The target is an ASCH domain-containing protein from Parachlamydia acanthamoebae, and the site in question poses a mixed chemical problem. Aromatic rings, prolines and leucines lie among charged side chains, so a binder must cover nonpolar surface without stranding polar groups away from water.

Target sequence: MLDINVEDQFFKLIKQGKKTVEGRLAKSKFLNLAPGDCLRINNQLIVFVQRVDCYPFFRDMLFHEGLKNVLPGCASLDEGENIYYRFYSREDEKKFGVIAVKLKLE

Starting antibody Fv: VH: QVQLVQSGAEVKKPGSSVKVSCKAFGGTFDYYIFSWVRQAPGQGLEWMGRIFAFSGYTNYAQKFQGRVTLIADKSTNTAYMELSSLRSEDTAVYYCAGYVAPDLDTLENIWGQGTMVTVSS VL: DIQMTQSPSSLSASVGDRVTITCRASQGIYHRLAWYQQKPEKAPKSLIYAVSNLQSGVPSRFSGSGSGTDFTLTISSLQPEDFATYYCQQSSPTSATFGGGTKVEIK

Backbone model:
Amino acid sequence: MLDINVEDQFFKLIKQGKKTVEGRLAKSKFLNLAPGDCLRINNQLIVFVQRVDCYPFFRDMLFHEGLKNVLPGCASLDEGENIYYRFYSREDEKKFGVIAVKLKLE
Amino acid sequence: QVQLVQSGAEVKKPGSSVKVSCKAFGGTFDYYIFSWVRQAPGQGLEWMGRIFAFSGYTNYAQKFQGRVTLIADKSTNTAYMELSSLRSEDTAVYYCAGYVAPDLDTLENIWGQGTMVTVSS
Amino acid sequence: DIQMTQSPSSLSASVGDRVTITCRASQGIYHRLAWYQQKPEKAPKSLIYAVSNLQSGVPSRFSGSGSGTDFTLTISSLQPEDFATYYCQQSSPTSATFGGGTKVEIK
Repeated sequence: MLDINVEDQFFKLIKQGKKTVEGRLAKSKFLNLAPGDCLRINNQLIVFVQRVDCYPFFRDMLFHEGLKNVLPGCASLDEGENIYYRFYSREDEKKFGVIAVKLKLE
Repeated sequence: QVQLVQSGAEVKKPGSSVKVSCKAFGGTFDYYIFSWVRQAPGQGLEWMGRIFAFSGYTNYAQKFQGRVTLIADKSTNTAYMELSSLRSEDTAVYYCAGYVAPDLDTLENIWGQGTMVTVSS
Repeated sequence: DIQMTQSPSSLSASVGDRVTITCRASQGIYHRLAWYQQKPEKAPKSLIYAVSNLQSGVPSRFSGSGSGTDFTLTISSLQPEDFATYYCQQSSPTSATFGGGTKVEIK
């Protein structure tokens, strides 16, 4: 079981079933995720991995997974991309790529 | 509902280039991620590269780096694979395969019918 | 690039047999392993993604297992329509590689 932390605003959206995709840099601990694995979010919520997909950029992930599924309430791909760049550098994005984890609530 | 239709067979001389087309029908073109795979007669599958239609980003197999160019042209809904400096061992069937459907929970690729490229003097 | 070694290169089997095909990666690929089936003169068809997940419409007699570098495709009871060539494929964020293939022939 992998433990992750998610900012409170997005954590609430996951609990409500509105945010169904979690995006991260494609680094080793996230690369080990497979369908059926468990995540514990903010030491509170257990969710299951339904699907894992890789993309070259966050913008590609937001487009392919659907902006509303990754960042509910975000108005545009530009805004969504800027949200991710508050946490990740463009250099790291280029180096690692991006992983999308589709979540399933029980 | 989505379909990939490839250009017809080609016969090429060594040292020339070939450009195989893969026209996408159905879905929104930007949702396609095109992979190119070839198969020499009696041989296995060989991955050549892929292109993300949305971003234009490409990955190439090391073997083909410098000889292959992938293009995704939204204006014609067509992906292209160009292979330069052809040799007889490039004789193969060339497939395009595309992933479409951001709203579907599927990992299936849709495959084109294949394009035979024969390289002979 | 990551090398994928597939074995055996061919096998003969009878309808009803249990068939096992193996695939080994030259380095760890986690769970990024897929299996494809190809019949003569046809494009390949995806069978399994992420090691063990059957594609829609694939019969339950197909199963996949493994992790890291060593992976297996199993057909629990071979059917006449299963005579084909099978390929494993790894997908990383930057590349993909097919195994050399395993031709399954009728005995």

Binder residues carry H: for the heavy chain or L: for the light chain, target residues have no prefix, and numbering is sequential along each chain. All structures and binding effects here come from computation, not experiment. Each candidate is built on and compared with the baseline, the best design so far.

With L:Asn53→Met + L:Thr94→Phe, predicted affinity rises over the starting design. Methionine rests against Pro35, which asparagine only grazed, and phenylalanine reaches Phe96 and Gly97, where threonine had no lasting contact. Both cover more nonpolar surface, a plausible source of the gain. This candidate becomes the baseline.

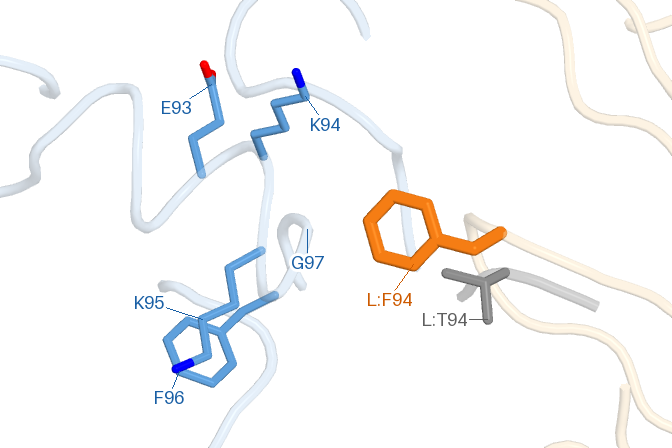
L:Thr94→Phe beside Phe96 and Gly97, with the old side chain gray, the new one orange and target residues blue. These views use one predicted model apiece and draw its polar contacts as dashes; the text counts only contacts that most of the models share.

H:Ser55→His + L:Pro93→Tyr makes predicted affinity fall sharply. In the baseline, serine hydrogen-bonds to Asp60 and proline lies against Cys54 and Tyr55. The larger replacements may not fit, but the candidate cannot be placed reliably, so its contacts are unknown.

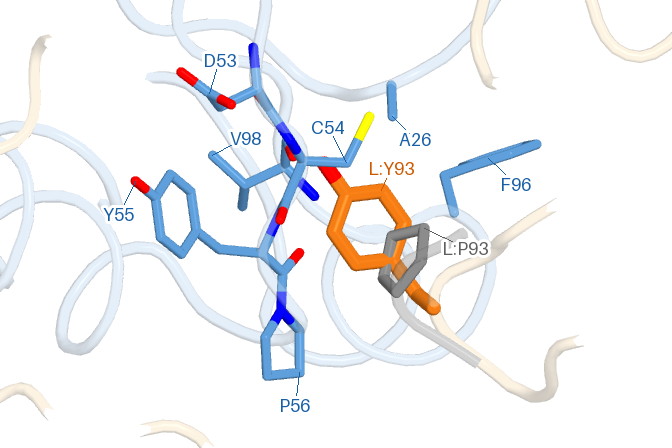
L:Pro93→Tyr, laid onto the baseline pose, near Cys54 and Tyr55.

Predicted affinity falls with H:Tyr31→Phe + H:Phe54→Tyr + L:Phe94→Lys. H:Phe31 adds His64 to its Phe63 contact, while H:Tyr54 gives up Leu77 but meets Asp60 and hydrogen-bonds to Arg59. L:Lys94 leaves Phe96 and Gly97 and brushes Lys95. Like charges may repel there, though the swaps cannot be separated.

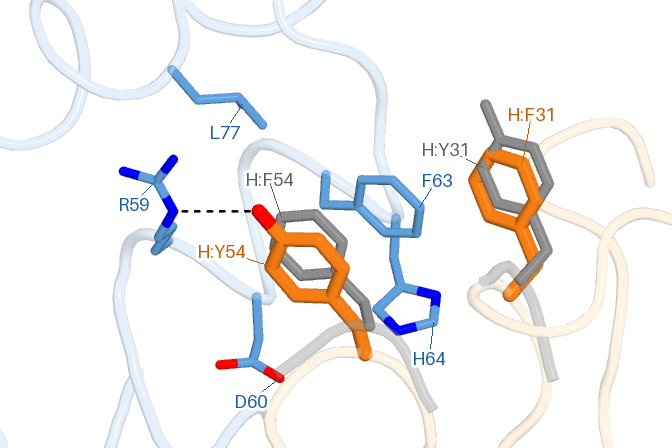
H:Phe54→Tyr + H:Tyr31→Phe near Arg59, Phe63 and His64.

For H:Ser55→Gly + H:Leu107→Phe, predicted affinity falls. Glycine cannot keep serine's hydrogen bond to Asp60. Phenylalanine meets Arg51 and Glu65, where leucine only skimmed Asp53, and H:Tyr99 gains a hydrogen bond to Asp53. These additions apparently fail to compensate.

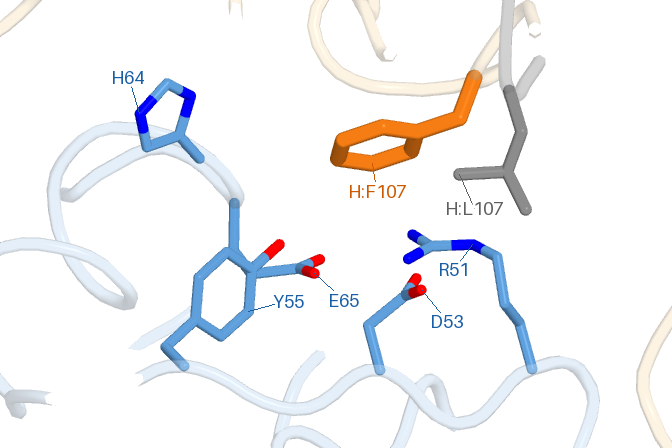
H:Leu107→Phe near Arg51 and Glu65.

A steep fall in predicted affinity follows H:Tyr31→Gln + H:Ile33→Asn + L:His31→Trp. Glutamine keeps Phe63, but asparagine largely loses isoleucine's contact with His64. Tryptophan trades Ala34 for Leu31, Val52, Cys54 and Ile99, while L:Ala50 loses Pro35. The bulky ring may displace its neighbors, so more contacts need not mean a better fit.

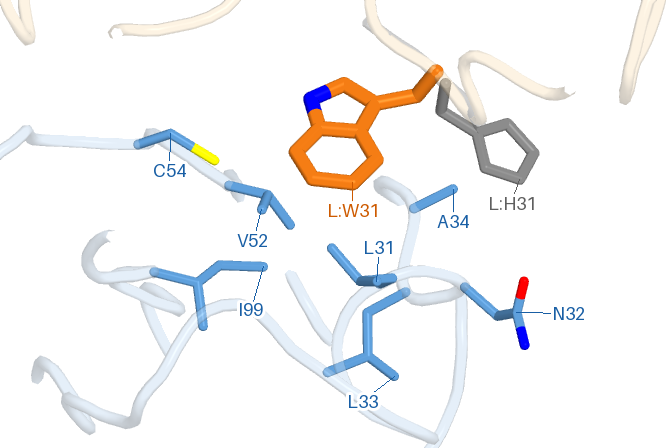
L:His31→Trp among Leu31, Val52, Cys54 and Ile99.

H:Tyr31→Lys + L:Phe94→Gly leaves predicted affinity about level, and the baseline stays. Lysine still lies on Phe63, presumably through its hydrocarbon stem. Glycine abandons Phe96 and Gly97, while H:Tyr99 picks up a hydrogen bond to Asp53. The ring at L:94 thus seems dispensable, unless other changes mask its loss.

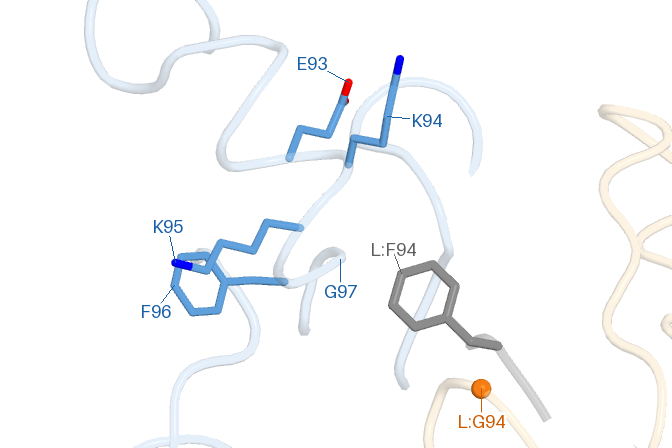
L:Phe94→Gly beside Phe96 and Gly97.

Under H:Asp30→Leu + L:Met53→Ser, predicted affinity falls. Leucine contacts Phe63 as aspartate did, but serine hardly reaches Pro35. Uncovering the nonpolar proline ring is the likelier cost, consistent with methionine contributing to the first candidate's gain.

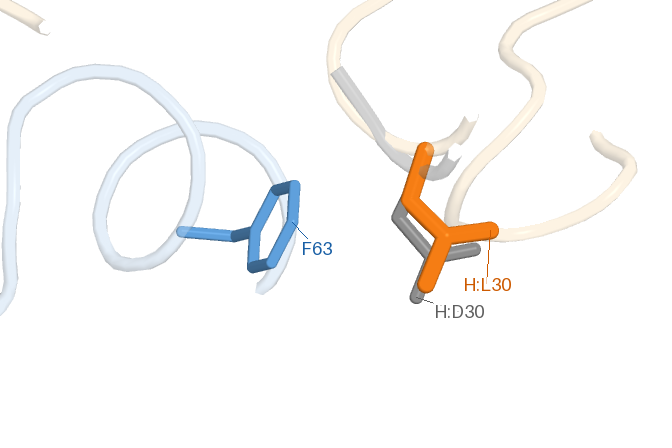
H:Asp30→Leu beside Phe63.

Predicted affinity falls far with H:Tyr31→Trp + H:Tyr57→Ala. Tryptophan stays on Phe63, whereas alanine keeps Phe57 but loses Pro56. Aromatic faces stack well on proline, so removing the H:57 ring may be the larger problem.

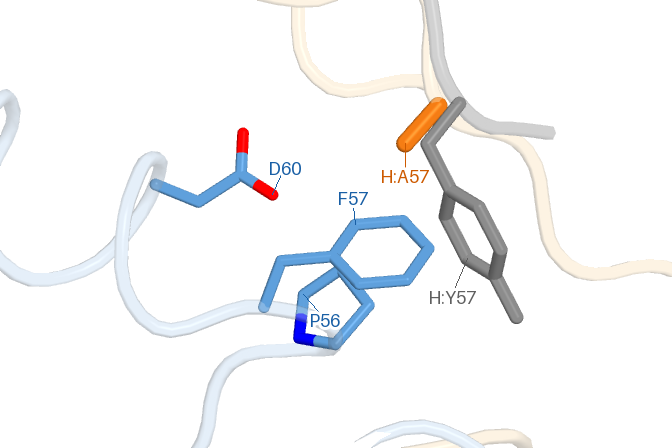
H:Tyr57→Ala near Pro56 and Phe57.

H:Ile33→Gly + L:Pro93→Arg brings a large fall in predicted affinity. Glycine loses His64. Arginine leaves Cys54 and Tyr55 to contact Phe96 and hydrogen-bond to its backbone, while L:Phe94 loses Phe96. One new bond seems poor payment for the lost packing, and both loops may also become more flexible.

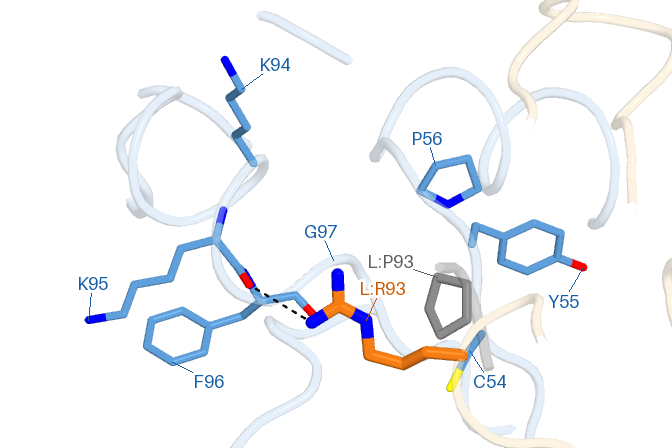
L:Pro93→Arg near Cys54, Tyr55 and Phe96.

With H:Tyr31→Gly + H:Ser55→Tyr + H:Leu107→Phe, predicted affinity falls steeply. Glycine exchanges the Phe63 contact for a backbone hydrogen bond to His64. Tyrosine still hydrogen-bonds to Asp60 and adds Phe57, and phenylalanine reaches Arg51. Exposure of Phe63 or crowding could be responsible, but the contacts do not settle it.

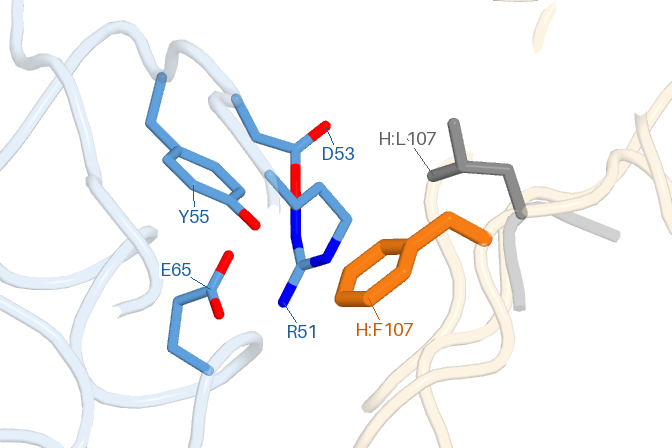
H:Leu107→Phe near Arg51 and Asp53.

Predicted affinity falls heavily for H:Phe54→Thr + H:Leu107→Gly. Threonine retains Phe63 but loses the ring's contacts with Arg59 and Leu77. Since H:107 is marginal before and after, the shrunken H:54 is the stronger suspect.

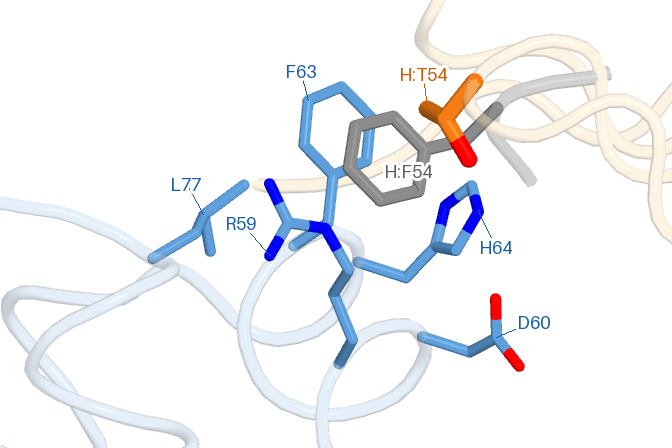
H:Phe54→Thr near Arg59, Phe63 and Leu77.

H:Ile33→Gln + H:Asp105→Gln makes predicted affinity fall. H:Gln33 only brushes Tyr55 and His64, where isoleucine sat against His64. Neutralizing H:105 removes a salt bridge to Lys102. Either loss could matter.

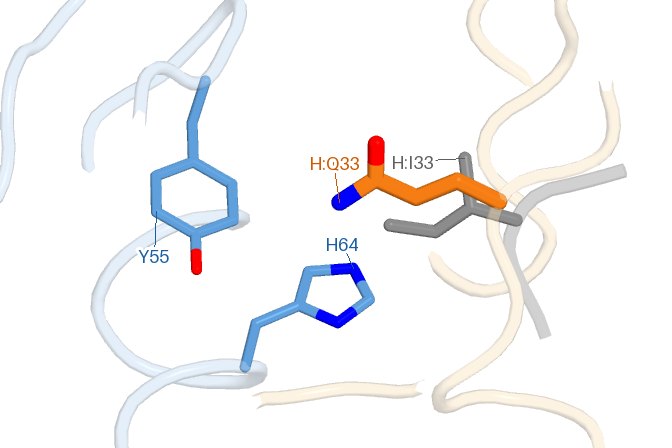
H:Ile33→Gln near Tyr55 and His64.

For H:Phe54→Tyr + L:Ser92→Val, predicted affinity rises. Tyrosine keeps Arg59 and Phe63, exchanges Leu77 for Asp60, and hydrogen-bonds to Arg59, which suits a partly charged patch. L:92 has no lasting contact either way, yet L:Tyr30 gains Ser28 and L:Pro93 gains Leu31, so valine may act indirectly. The tyrosine also appeared in a losing candidate, leaving the credit unresolved. Both swaps enter the baseline.

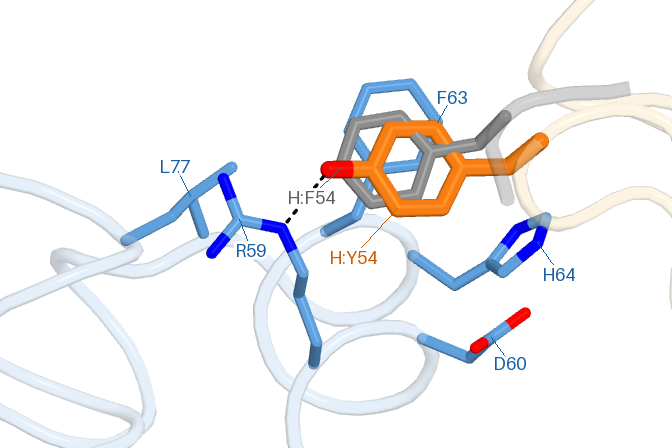
H:Phe54→Tyr near Arg59, Asp60 and Phe63.

A large fall in predicted affinity accompanies H:Ile33→Ser + L:Tyr30→Glu. Serine makes no lasting contact, and glutamate keeps only Asn32 from tyrosine's span across Ser28, Leu31 and Asn32. New hydrogen bonds to the target backbone from L:His31 and L:Arg32 apparently cannot replace the lost packing.

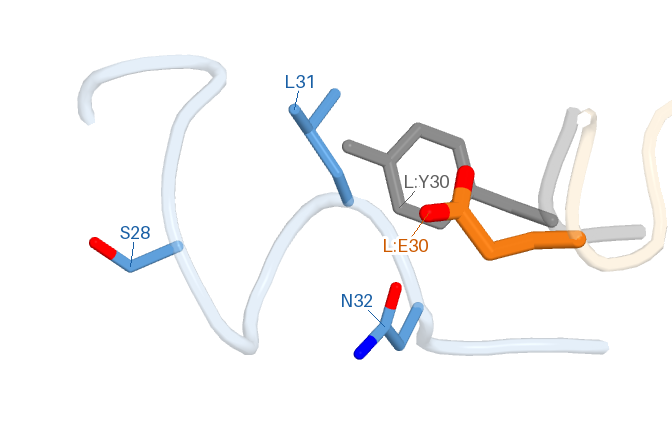
L:Tyr30→Glu near Ser28, Leu31 and Asn32.

Predicted affinity holds roughly steady with H:Tyr31→Phe + H:Phe52→Trp, so the baseline is kept. H:31 still contacts Phe63 and His64, and H:52 still covers Pro56. Neither the hydroxyl at H:31 nor a larger ring at H:52 seems to add much.

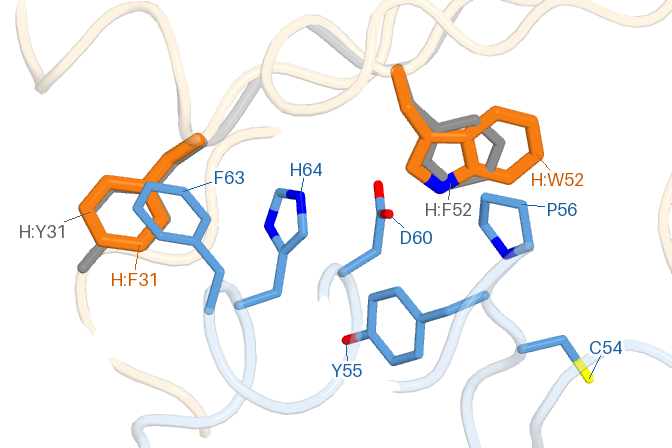
H:Phe52→Trp + H:Tyr31→Phe near Pro56, Phe63 and His64.

H:Tyr54→Asn + L:Arg32→Asn causes a sharp fall in predicted affinity. H:Asn54 keeps only Phe63, losing Asp60 and the hydrogen bond to Arg59. L:32 loses its faint contacts, and the recently gained light-chain contacts with Ser28 and Leu31 disappear. As with threonine, a short polar group seems unable to replace the H:54 ring.

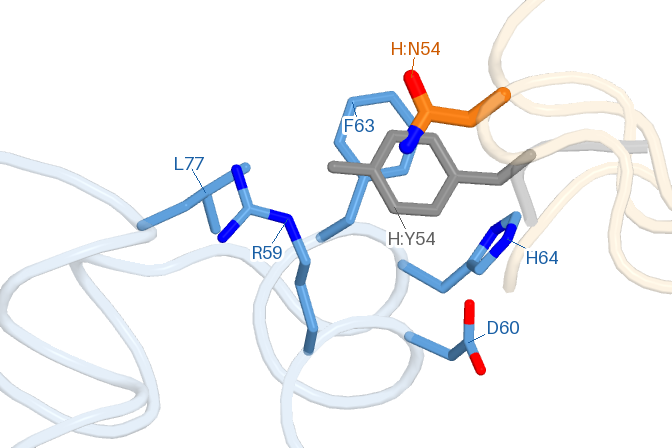
H:Tyr54→Asn near Arg59, Asp60 and Phe63.

With H:Asp30→Leu + H:Tyr31→His + H:Asp103→Ser, predicted affinity rises. Leucine stays on Phe63, and histidine retains Phe63 and His64 while adding a hydrogen bond to His64. H:103 shifts from grazing His64 and Glu65 to grazing Arg51 and Asp53. L:Phe94 gains Cys54, though H:Ile33 loses His64. The new bond and reduced negative charge near Glu65 may both help. All three swaps join the baseline.

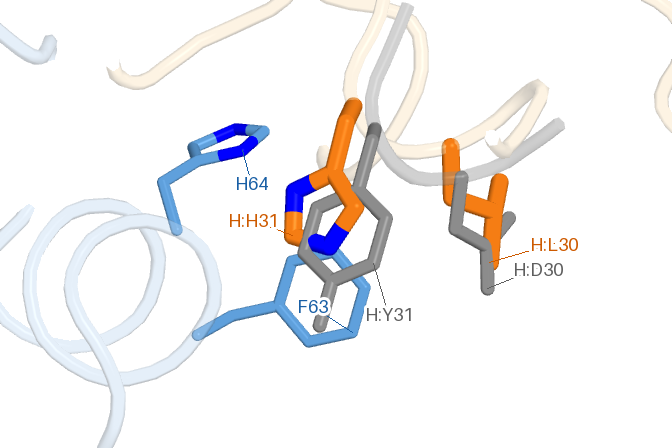
H:Tyr31→His + H:Asp30→Leu beside Phe63 and His64.

Predicted affinity falls a long way with H:Tyr54→Asn + H:Ser55→Tyr + H:Pro102→Ala. Asparagine scarcely reaches Asp60 and Phe63. H:Tyr55 takes over the hydrogen bond to Arg59 but gives up serine's bond to Asp60. Alanine loses Arg51 and Glu65, and H:His31 and H:Ala101 lose His64. Moving the ring one position along does not appear to replace its original fit.

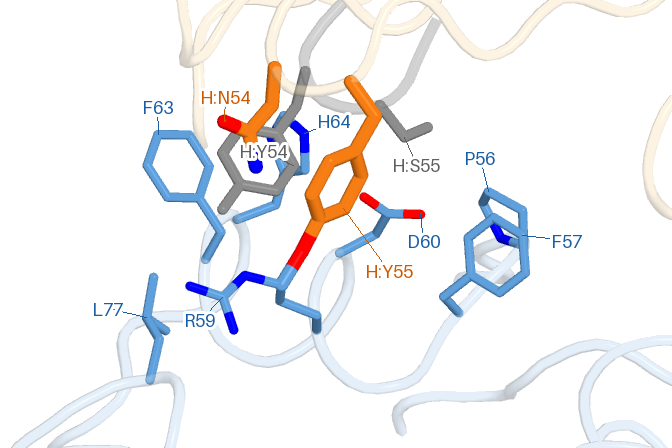
H:Tyr54→Asn + H:Ser55→Tyr near Arg59, Asp60 and Phe63.

The best design carries H:Asp30→Leu + H:Tyr31→His + H:Phe54→Tyr + H:Asp103→Ser + L:Asn53→Met + L:Ser92→Val + L:Thr94→Phe. Its predicted affinity is far above the start, and its modelled interface is confident.

Final sequence: VH: QVQLVQSGAEVKKPGSSVKVSCKAFGGTFLHYIFSWVRQAPGQGLEWMGRIFAYSGYTNYAQKFQGRVTLIADKSTNTAYMELSSLRSEDTAVYYCAGYVAPSLDTLENIWGQGTMVTVSS VL: DIQMTQSPSSLSASVGDRVTITCRASQGIYHRLAWYQQKPEKAPKSLIYAVSMLQSGVPSRFSGSGSGTDFTLTISSLQPEDFATYYCQQSVPFSATFGGGTKVEIK

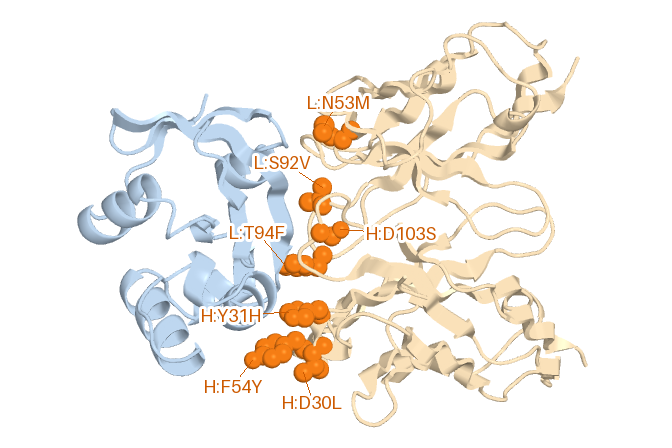
The final complex, with the target pale blue, the binder pale orange and side chains that differ from the start as orange spheres.

Because swaps come in groups, rules for single positions remain inferences. Around Arg59, Asp60, Phe63 and His64, the predictions favor an aromatic ring at H:54, with tyrosine adding a hydrogen bond, and a small hydrogen-bond donor, serine, at H:55. H:31 accepts several side chains that cover Phe63, and histidine also bonds to His64. Rings at H:52 and H:57 suit Pro56. Isoleucine is favored at H:33, although its final role may be indirect, and H:Pro102 covers Arg51 and Glu65.

On the light chain, the predictions favor tyrosine at L:30 over Leu31, proline at L:93 against Cys54, and methionine at L:53, near Pro35. Phenylalanine at L:94 adds packing but may be optional. They disfavor shrinking the rings at H:54 or H:57, small or polar replacements at H:33, charge at L:30, and extra bulk at H:55, L:31 or L:93.